The target is the UPF0125 protein PO78_655 from Pseudomonadota, or possibly one domain of it. The site is a patch of β-strands flanked by loops and a helix, with an exposed tryptophan among several basic side chains.

Target sequence: MKISVSYAHPDKPAWMRLEVDEGCTLRAAIERSGILGRYEDIDLERNKVGIFGKIKALDTVLAEGDRVEIYQPIVIDPKTAPRRKRTGGDGAAEAEGPGGG

The binder is a 122-residue nanobody, numbered sequentially rather than by an antibody scheme.

Starting sequence: EVQLVESGGGLVQPGGSLTLSCAASGFTFSSYPMAWYRQAPGKKRELVAGINPDGETIYMDSVKGRFTISRDNAKNSVYLQMNSLRAEDTAVYYCARLVLIDDIGTFKPDSWGQGTLVTVSS

The two are predicted to dock like this:
């Protein structure tokens, strides 16, 4: 099935098209696209991902024609960010607060 | 010869709106992704929004939901509708043509317009 992956990088945007097997997850599509090898700033533990502008879990199964989007990493202002260096955060932390920008 | 000419910049109050236009010539416009970048004083030029030949858009998080990029291939033009403007949107805005730099879909700007100044101030 045909899908696309995009990334709004400050210098080098990406629009990638690829063909994947039925049952492919959002994570698997990002990994197969080669985008992680081009953009060292992408970390699937920090970047939110989505389909057609809606945030989705990495284990979401894709459908034909899905548009996978990788959003900019959460920019953590030390004054406003929860402390979670290696304990992880949750998806709700991407709220449009001033520090999340 | 590639030419990109921006227009529509100006002074606007916070919460206001502007539409930027970029007229393109000297290349097959419909075959290239196009983008708006901006450069605030003392900062690096950075992506605002991009649109590929198929009409797929990307936005930096700082402008998502407020700005809309569009293109009109018949007029060789790309537009940026800017709504709910904030002081931090003050910058010179540049139209750019993007070119493919690998075999998987990574792009970079290769041509720029002269820029159009947007000032958001009370």
């Amino acid at each position: 099935m045909k899908i696309s992956v995009s990334y709004a990088h400050p210098d080098k945007p990406a629009w990638m098209r690829l063909e994947v097997d039925e049952g492919c997850t959002l994570r698997a599509a990002i990994e197969r696209s080669g985008i992680l090898g081009r953009y060292e700033d992408i970390d699937l533990e920090r970047n939110k991902v989505g389909i057609f502008g809606k945030i989705k879990a990495l284990d979401t199964v894709l459908a034909e024609g899905d548009r996978v989007e990788i959003y900019q990493p959460i920019v953590i202002d030390p004054k406003t960010a929860p402390r979670r260096k290696r304990t992880g955060g949750d998806g709700a932390a991407e709220a449009e607060g001033p520090g999340g920008g | 010869e590639v030419q990109l000419v921006e227009s529509g910049g100006g002074l606007v109050q916070p919460g206001g709106s502007l539409t930027l236009s970029c007229a393109a010539s000297g290349f097959t416009f419909s075959s290239y992704p196009m983008a708006w970048y901006r450069q605030a004083p003392g900062k690096k030029r950075e992506l605002v929004a991009g649109i590929n030949p198929d009409g797929e858009t990307i936005y930096m998080d700082s402008v998502k939901g407020r700005f809309t990029i569009s293109r009109d291939n018949a007029k060789n033009s790309v537009y940026l509708q800017m709504n709910s403007l904030r002081a931090e949107d003050t910058a010179v805005y540049y139209c750019a043509r993007l070119v493919l730099i690998d075999d998987i879909g990574t792009f970079k700007p290769d041509s720029w317009g002269q820029g159009t100044l947007v000032t958001v101030s009370s």

All structures and effects on binding here are computed, not measured.

At the start, binder Pro33 (CDR1), Asn52 and Ile58 (CDR2), and Leu98 and Phe107 (CDR3) surround target Trp15. Acidic binder residues pair with target Arg17 and Arg38, while the framework meets the target loop around Pro10. Each mutant is built on and compared with the working design, meaning the best one so far.

D102E+I104F+G105I+F107D probably binds far worse than the starting design. In the original CDR3, Asp102 forms a salt bridge with target Arg38, Ile104 rests against target Met16, Gly34 and Arg38, and Gly105 and Phe107 make backbone hydrogen bonds to target Trp15 and Pro13, respectively. The mutant cannot be placed reliably, and no single mutation can be blamed.

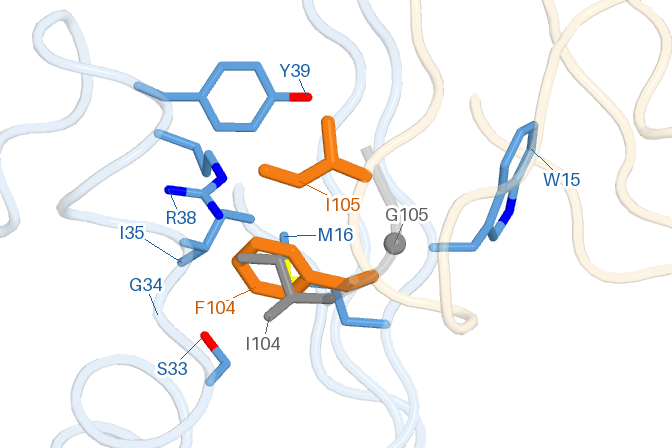
I104F+G105I overlaid on the earlier pose near target Trp15, Met16 and Arg38, with old side chains gray, new ones orange and target residues blue. Here and below, any dashes link polar atoms that lie close in one sampled model; a bond that most other predictions lack is treated as absent in the text.

The CDR2 mutant D54E+I58F is classed as sharply reducing predicted affinity. Before mutation, Asp54 pairs with target Arg17 and Ile58 fits among target Ala8, Pro13 and Trp15; afterwards, the binding geometry is uncertain. Glutamate keeps the charge, so crowding by the phenyl ring is a plausible but unisolated cause.

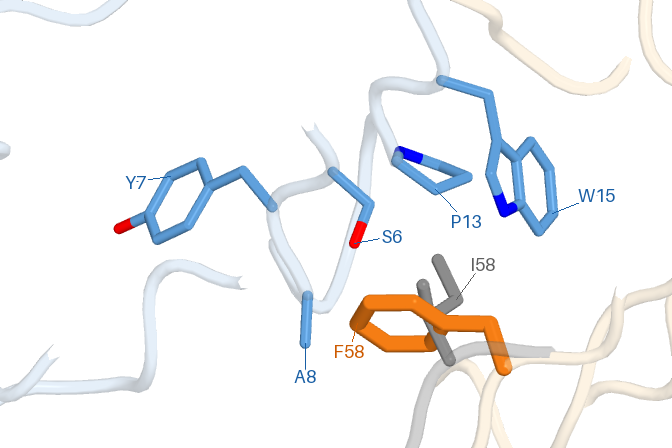
I58F beside target Ala8, Pro13 and Trp15.

Per the model, binding after D54K+I104Y moves downward. Binder Lys54 still touches target Arg17, but like charges now sit where a salt bridge was, which probably contributes. Binder Tyr104 keeps target Met16 and Arg38 but loses Gly34, and framework Met60 comes away from target Ala8 and Pro10.

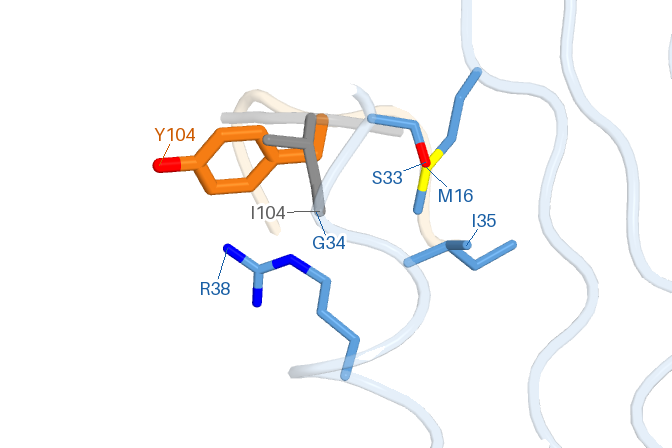
I104Y beside target Met16, Gly34 and Arg38.

In predicted binding, the E56Y+G105L mutant is severely impaired. Binder Glu56 and Gly105 both make backbone hydrogen bonds with target Trp15, and Glu56 also pairs with target Arg17 and touches Arg67. Both replacements add bulk along this strand, but without a dependable complex their effects cannot be traced.

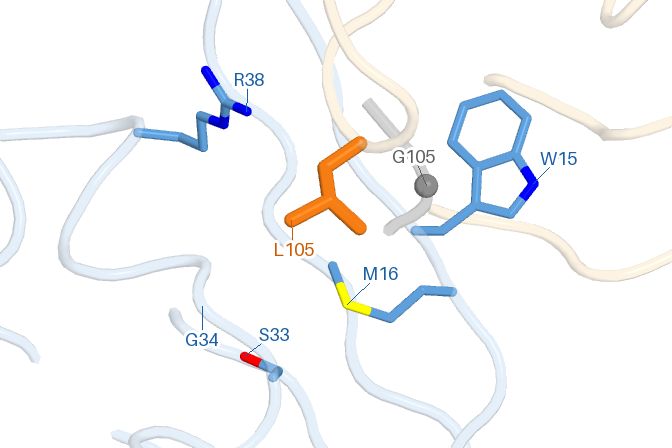
G105L near target Trp15, Met16 and Arg38.

Introduced into this binder, I58V is a predicted improvement for binding. One carbon shorter, this CDR2 side chain keeps target Ala8 and Trp15 and gives up Pro13, while framework Asp61 gains contact with target Gln72. A smaller hydrophobic residue may let the surfaces settle together more easily. I58V enters the working design.

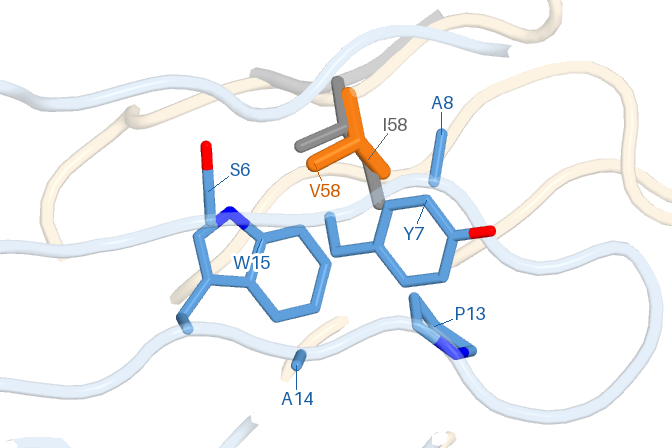
I58V beside target Ala8, Pro13 and Trp15.

Our model suggests that P33L+V58E greatly hinders recognition of the target. Binder Pro33 and Val58 both lie against target Trp15, with Val58 also meeting target Ala8, and the mutant finds no convincing placement. Burying a carboxylate in this nonpolar patch is probably costly, though the larger CDR1 residue may matter too.

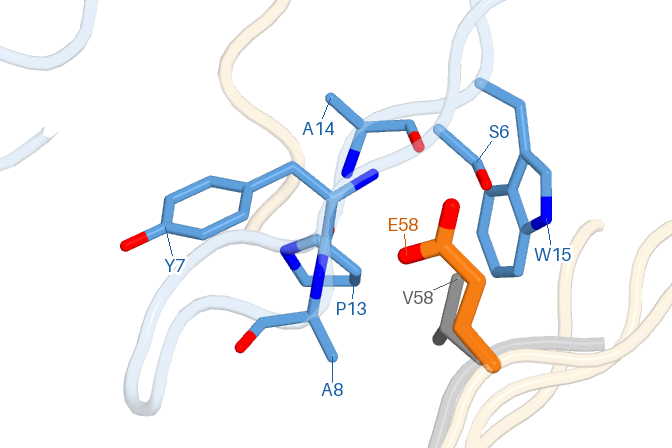
V58E overlaid on the earlier pose, near target Ala8, Pro13 and Trp15.

Relative to the working design, P33V+V58I probably binds much more weakly. Both positions normally touch target Trp15, but the new contacts are unresolved. Restoring Ile58 makes this the starting binder with only P33V added, which points to binder Pro33 as important, perhaps because its ring both shapes CDR1 and lies against the tryptophan.

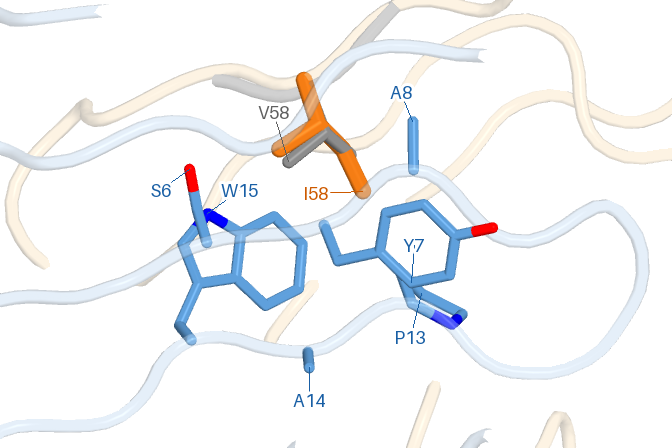
V58I overlaid on the earlier pose, near target Ala8, Pro13 and Trp15.

For E56A+I104M, the computed classification is strongly affinity-reducing. Alanine removes the CDR2 side chain that reaches target Arg17 and Arg67, while flexible methionine replaces the branched CDR3 residue against target Met16, Gly34 and Arg38. The complex is too uncertain to show which loss matters more.

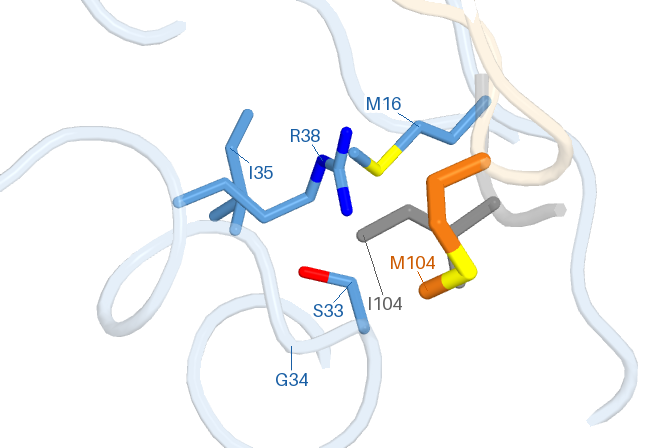
I104M near target Met16, Gly34 and Arg38.

After P33V+V58I+I104L+F107Y, modelled binding falls steeply. The mutations alter binder residues around target Trp15 and reshape the one facing the target helix, leaving no trustworthy arrangement. Since P33V+V58I already fares badly alone, this says little about Leu104 or Tyr107 in CDR3.

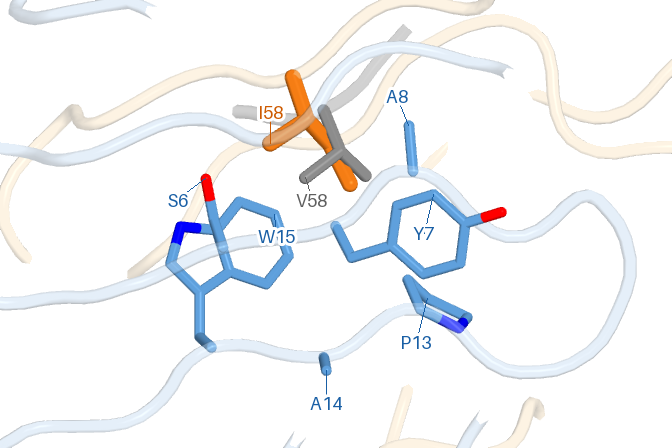
V58I near target Ser6, Ala8 and Trp15.

The G105M mutant is expected to be heavily impaired in binding. This CDR3 position keeps its backbone hydrogen bond with target Trp15 and adds contact with target Met16. In the framework, Leu47 gains target Pro13, while Met60 loses target Ala8 and Pro10. These changes do not readily explain so large a drop; possibly the close approach of the two backbones suits a residue with no side chain.

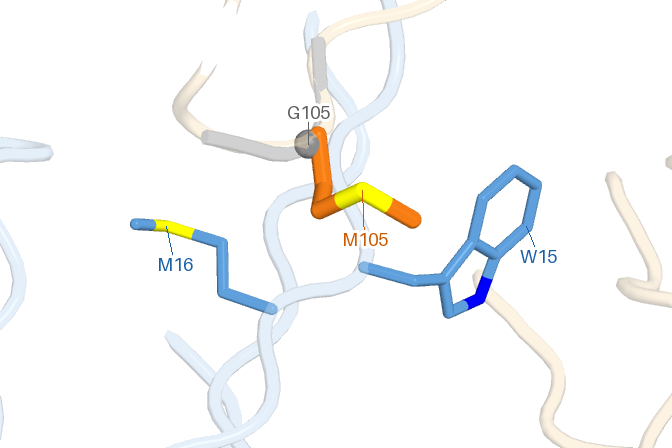
G105M beside target Trp15 and Met16, with the old binder overlaid on the new pose.

In this binder, E56A+T57Y is a major setback for predicted binding. Binder Glu56 again loses the side chain that meets target Arg17 and Arg67, and its neighbor Thr57, which only grazes target Trp15, becomes a large aromatic. No reliable complex emerges. Both mutants containing E56A fare poorly, but neither tests it alone.

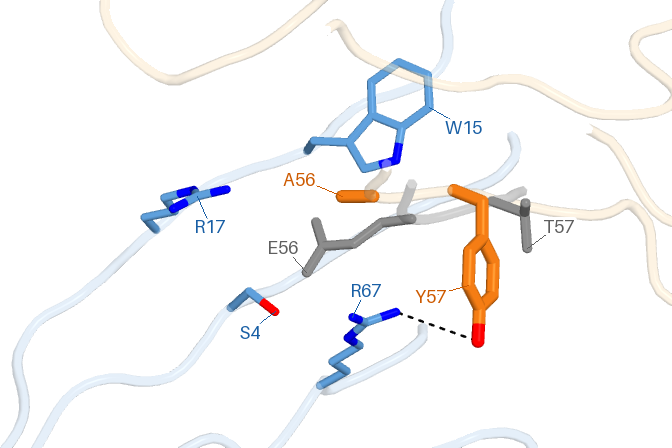
E56A+T57Y near target Trp15, Arg17 and Arg67.

The model suggests that E56I+Y59F enhances recognition of the target. Binder Ile56 gives up the salt bridge to target Arg17, but keeps the backbone hydrogen bond to Trp15 and the contact with Arg67, and now also lies against the tryptophan. Binder Phe59, like the tyrosine before it, only brushes target Ala8. Binder Met60 and Thr106 lose target Ala8 and Lys12, respectively. Added nonpolar cover for the tryptophan may explain the gain, though the mutations are not separated. Both join the working design.

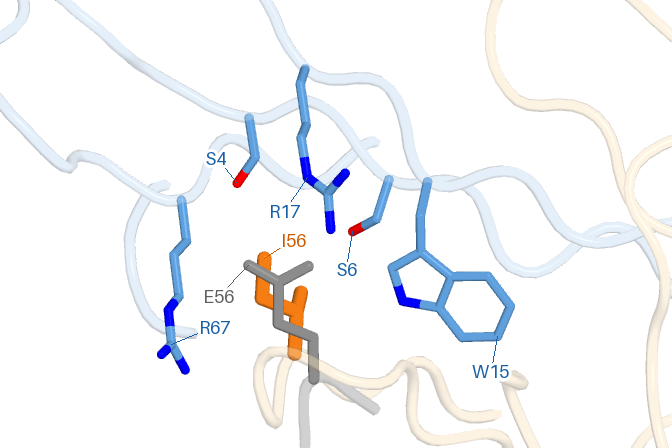
E56I beside target Trp15, Arg17 and Arg67.

Compared with that design, D102Q+F107E probably binds far worse. In CDR3, glutamine removes the charge that pairs with target Arg38, and glutamate replaces the ring that leans on target Trp15. Either could be damaging, and the model cannot settle where the mutant sits.

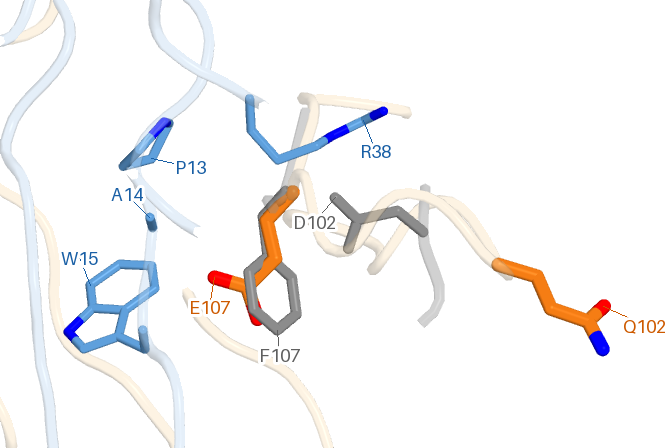
D102Q+F107E overlaid on the earlier pose, near target Pro13, Trp15 and Arg38.

I51L+P53D+G55Y+K108E is predicted to be affinity-enhancing. Binder Asp53 forms a salt bridge with target Arg17, where proline had no consistent contact. Binder Glu108 lies against target Lys12 and pairs with its charge, where lysine hardly reached it. CDR2 positions 51 and 55 stay at the margins of target Trp15 and Arg67, and framework Tyr37 adds contact with target Asp11. Better charge matching is the likely reason, although no mutation is isolated. All four are carried forward.

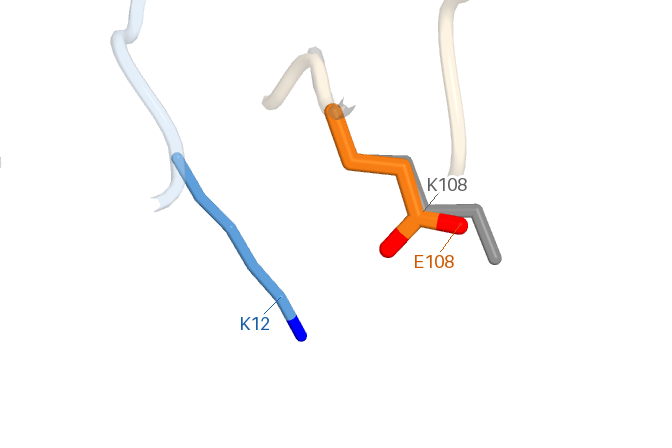
K108E beside target Lys12, with the old binder overlaid on the new pose.

With Y55G+I56E+I104D+G105L, computed binding moves far downward. The binder shifts: Gly55 has no steady contact, Glu56 only skims the target strands, and Asp104 lets go of target Gly34 and Arg38. Binder Leu105 keeps the backbone bond to target Trp15 and presses against Ala14, Met16, Ile35 and Arg38, perhaps acting as a wedge. Binder Pro33, Asp53 and Asp102 lose interactions with target Trp15, Arg17 and Arg38, respectively. New ones, from binder Lys64 to target Glu69 and binder Thr106 to target Lys12 and Tyr39, do not compensate.

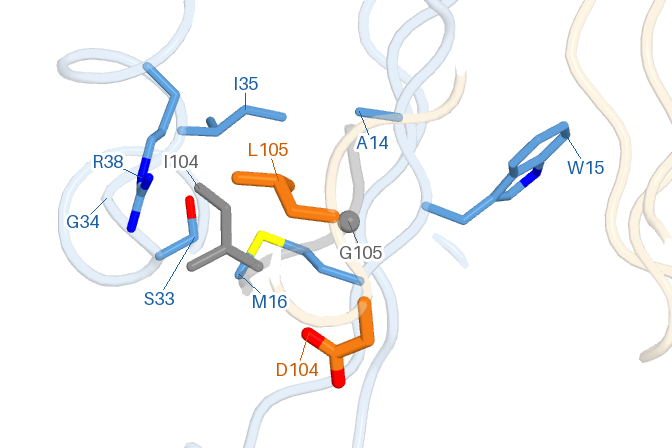
I104D+G105L near target Trp15, Met16, Ile35 and Arg38.

As modelled, the F59Y+I101S+I104D+F107L mutant is greatly impaired in binding. CDR2 Phe59 is peripheral, but in CDR3, Ile101 meets target Lys12, Ile104 meets target Met16 and the helix, and Phe107 meets target Trp15. The mutant has no well-defined position, plausibly because so much hydrophobic surface is removed at once.

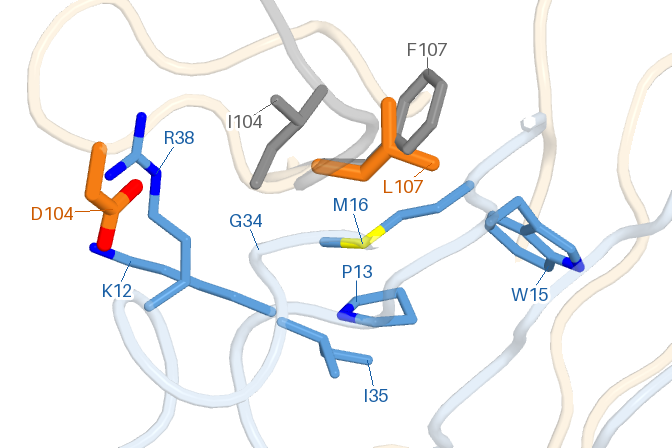
I104D+F107L overlaid on the earlier pose, near target Trp15, Met16 and Arg38.

Added to the working design, L51Y+F59K is expected to be a large setback for binding. Binder Leu51 only grazes target Trp15, as Phe59 does target Ala8 and Glu96, and the mutant cannot be placed with confidence. Such light contacts do not explain the result; the mutations might disturb the shape of CDR2 itself.

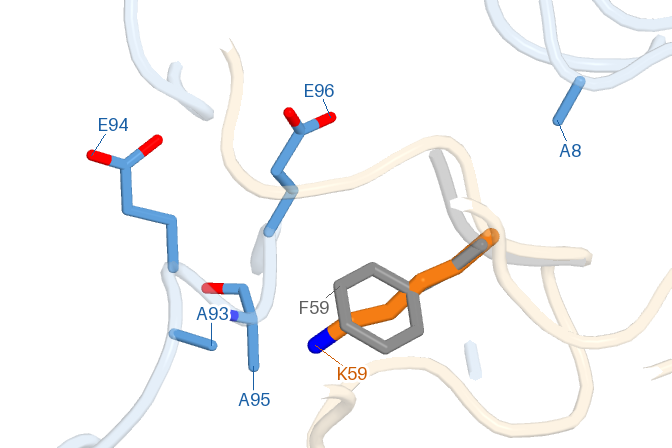
F59K overlaid on the earlier pose, near target Ala8 and Glu96.

Our model indicates that D54S+I56K strongly hinders recognition. Binder Ser54 offers target Arg17 a hydrogen bond in place of a salt bridge, and binder Lys56 keeps target Arg67 but loses Trp15. The pose moves, costing binder Pro33, Asp53 and Leu98 their interactions with target Trp15, Arg17 and Pro13, respectively. A more positive CDR2 probably suits these arginines poorly.

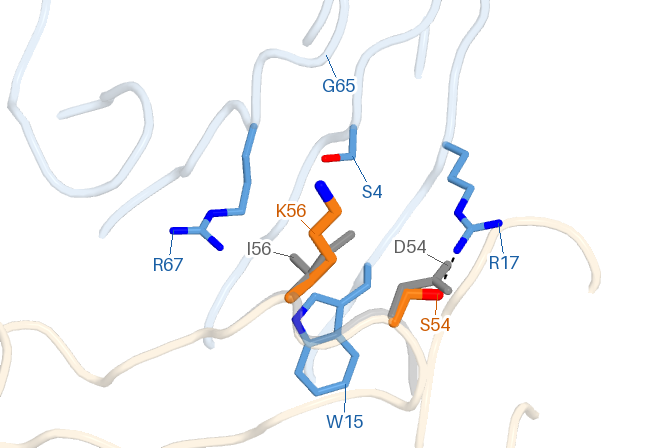
D54S+I56K near target Trp15, Arg17 and Arg67, with the old binder overlaid on the new pose.

Relative to the working design, P33V+F107P probably binds far worse. Binder Pro33 and Phe107 both flank target Trp15, and the mutant yields no credible complex. Besides repeating the suspect CDR1 mutation, it removes an aromatic ring and a backbone NH from CDR3, which may break the hydrogen bond with target Pro13.

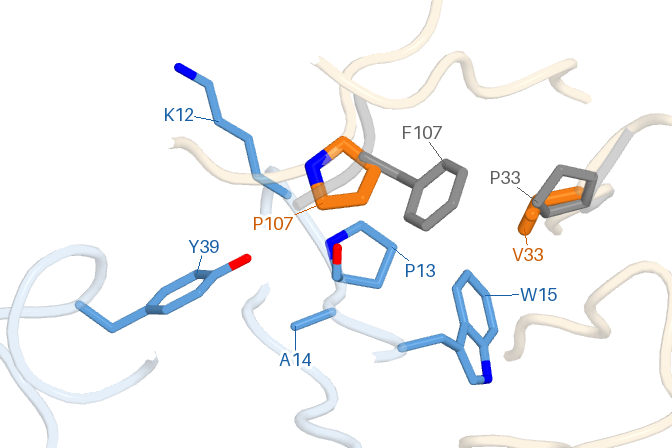
P33V+F107P overlaid on the earlier pose, near target Pro13 and Trp15.

The best design overall carries I51L+P53D+G55Y+E56I+I58V+Y59F+K108E. It is predicted to bind far better than the start, with a confidently modelled interface.

Final sequence: EVQLVESGGGLVQPGGSLTLSCAASGFTFSSYPMAWYRQAPGKKRELVAGLNDDYITVFMDSVKGRFTISRDNAKNSVYLQMNSLRAEDTAVYYCARLVLIDDIGTFEPDSWGQGTLVTVSS

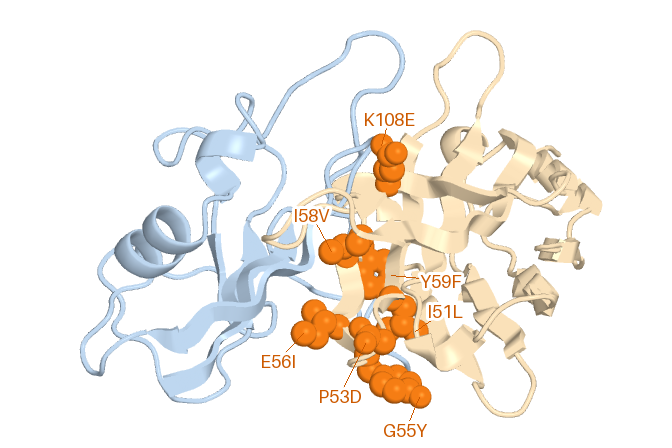
The final complex, with the target pale blue, the binder pale orange and side chains that differ from the start as orange spheres.

The predictions favor a snug, mostly nonpolar enclosure for target Trp15, made of binder Pro33, Asn52, Ile56, Val58, Leu98 and Phe107. Single-residue comparisons support proline over valine at 33, valine over isoleucine at 58, and glycine over methionine at 105. Backbone hydrogen bonds from binder positions 47, 56, 105 and 107 hold the target stretch from Pro10 to Trp15, and hydrophobic binder Ile104 covers target Met16 and the adjoining helix.

Around that core, they favor acidic side chains facing the target's basic ones: binder Asp53 and Asp54 at target Arg17, binder Asp102 and Asp103 at target Arg38, and binder Glu108 at target Lys12. Mostly on the evidence of combined mutations, they argue against positive charge at binder positions 54 and 56, acidic residues at 58, 104 and 107, bulk at 58 and 105, and replacing Pro33.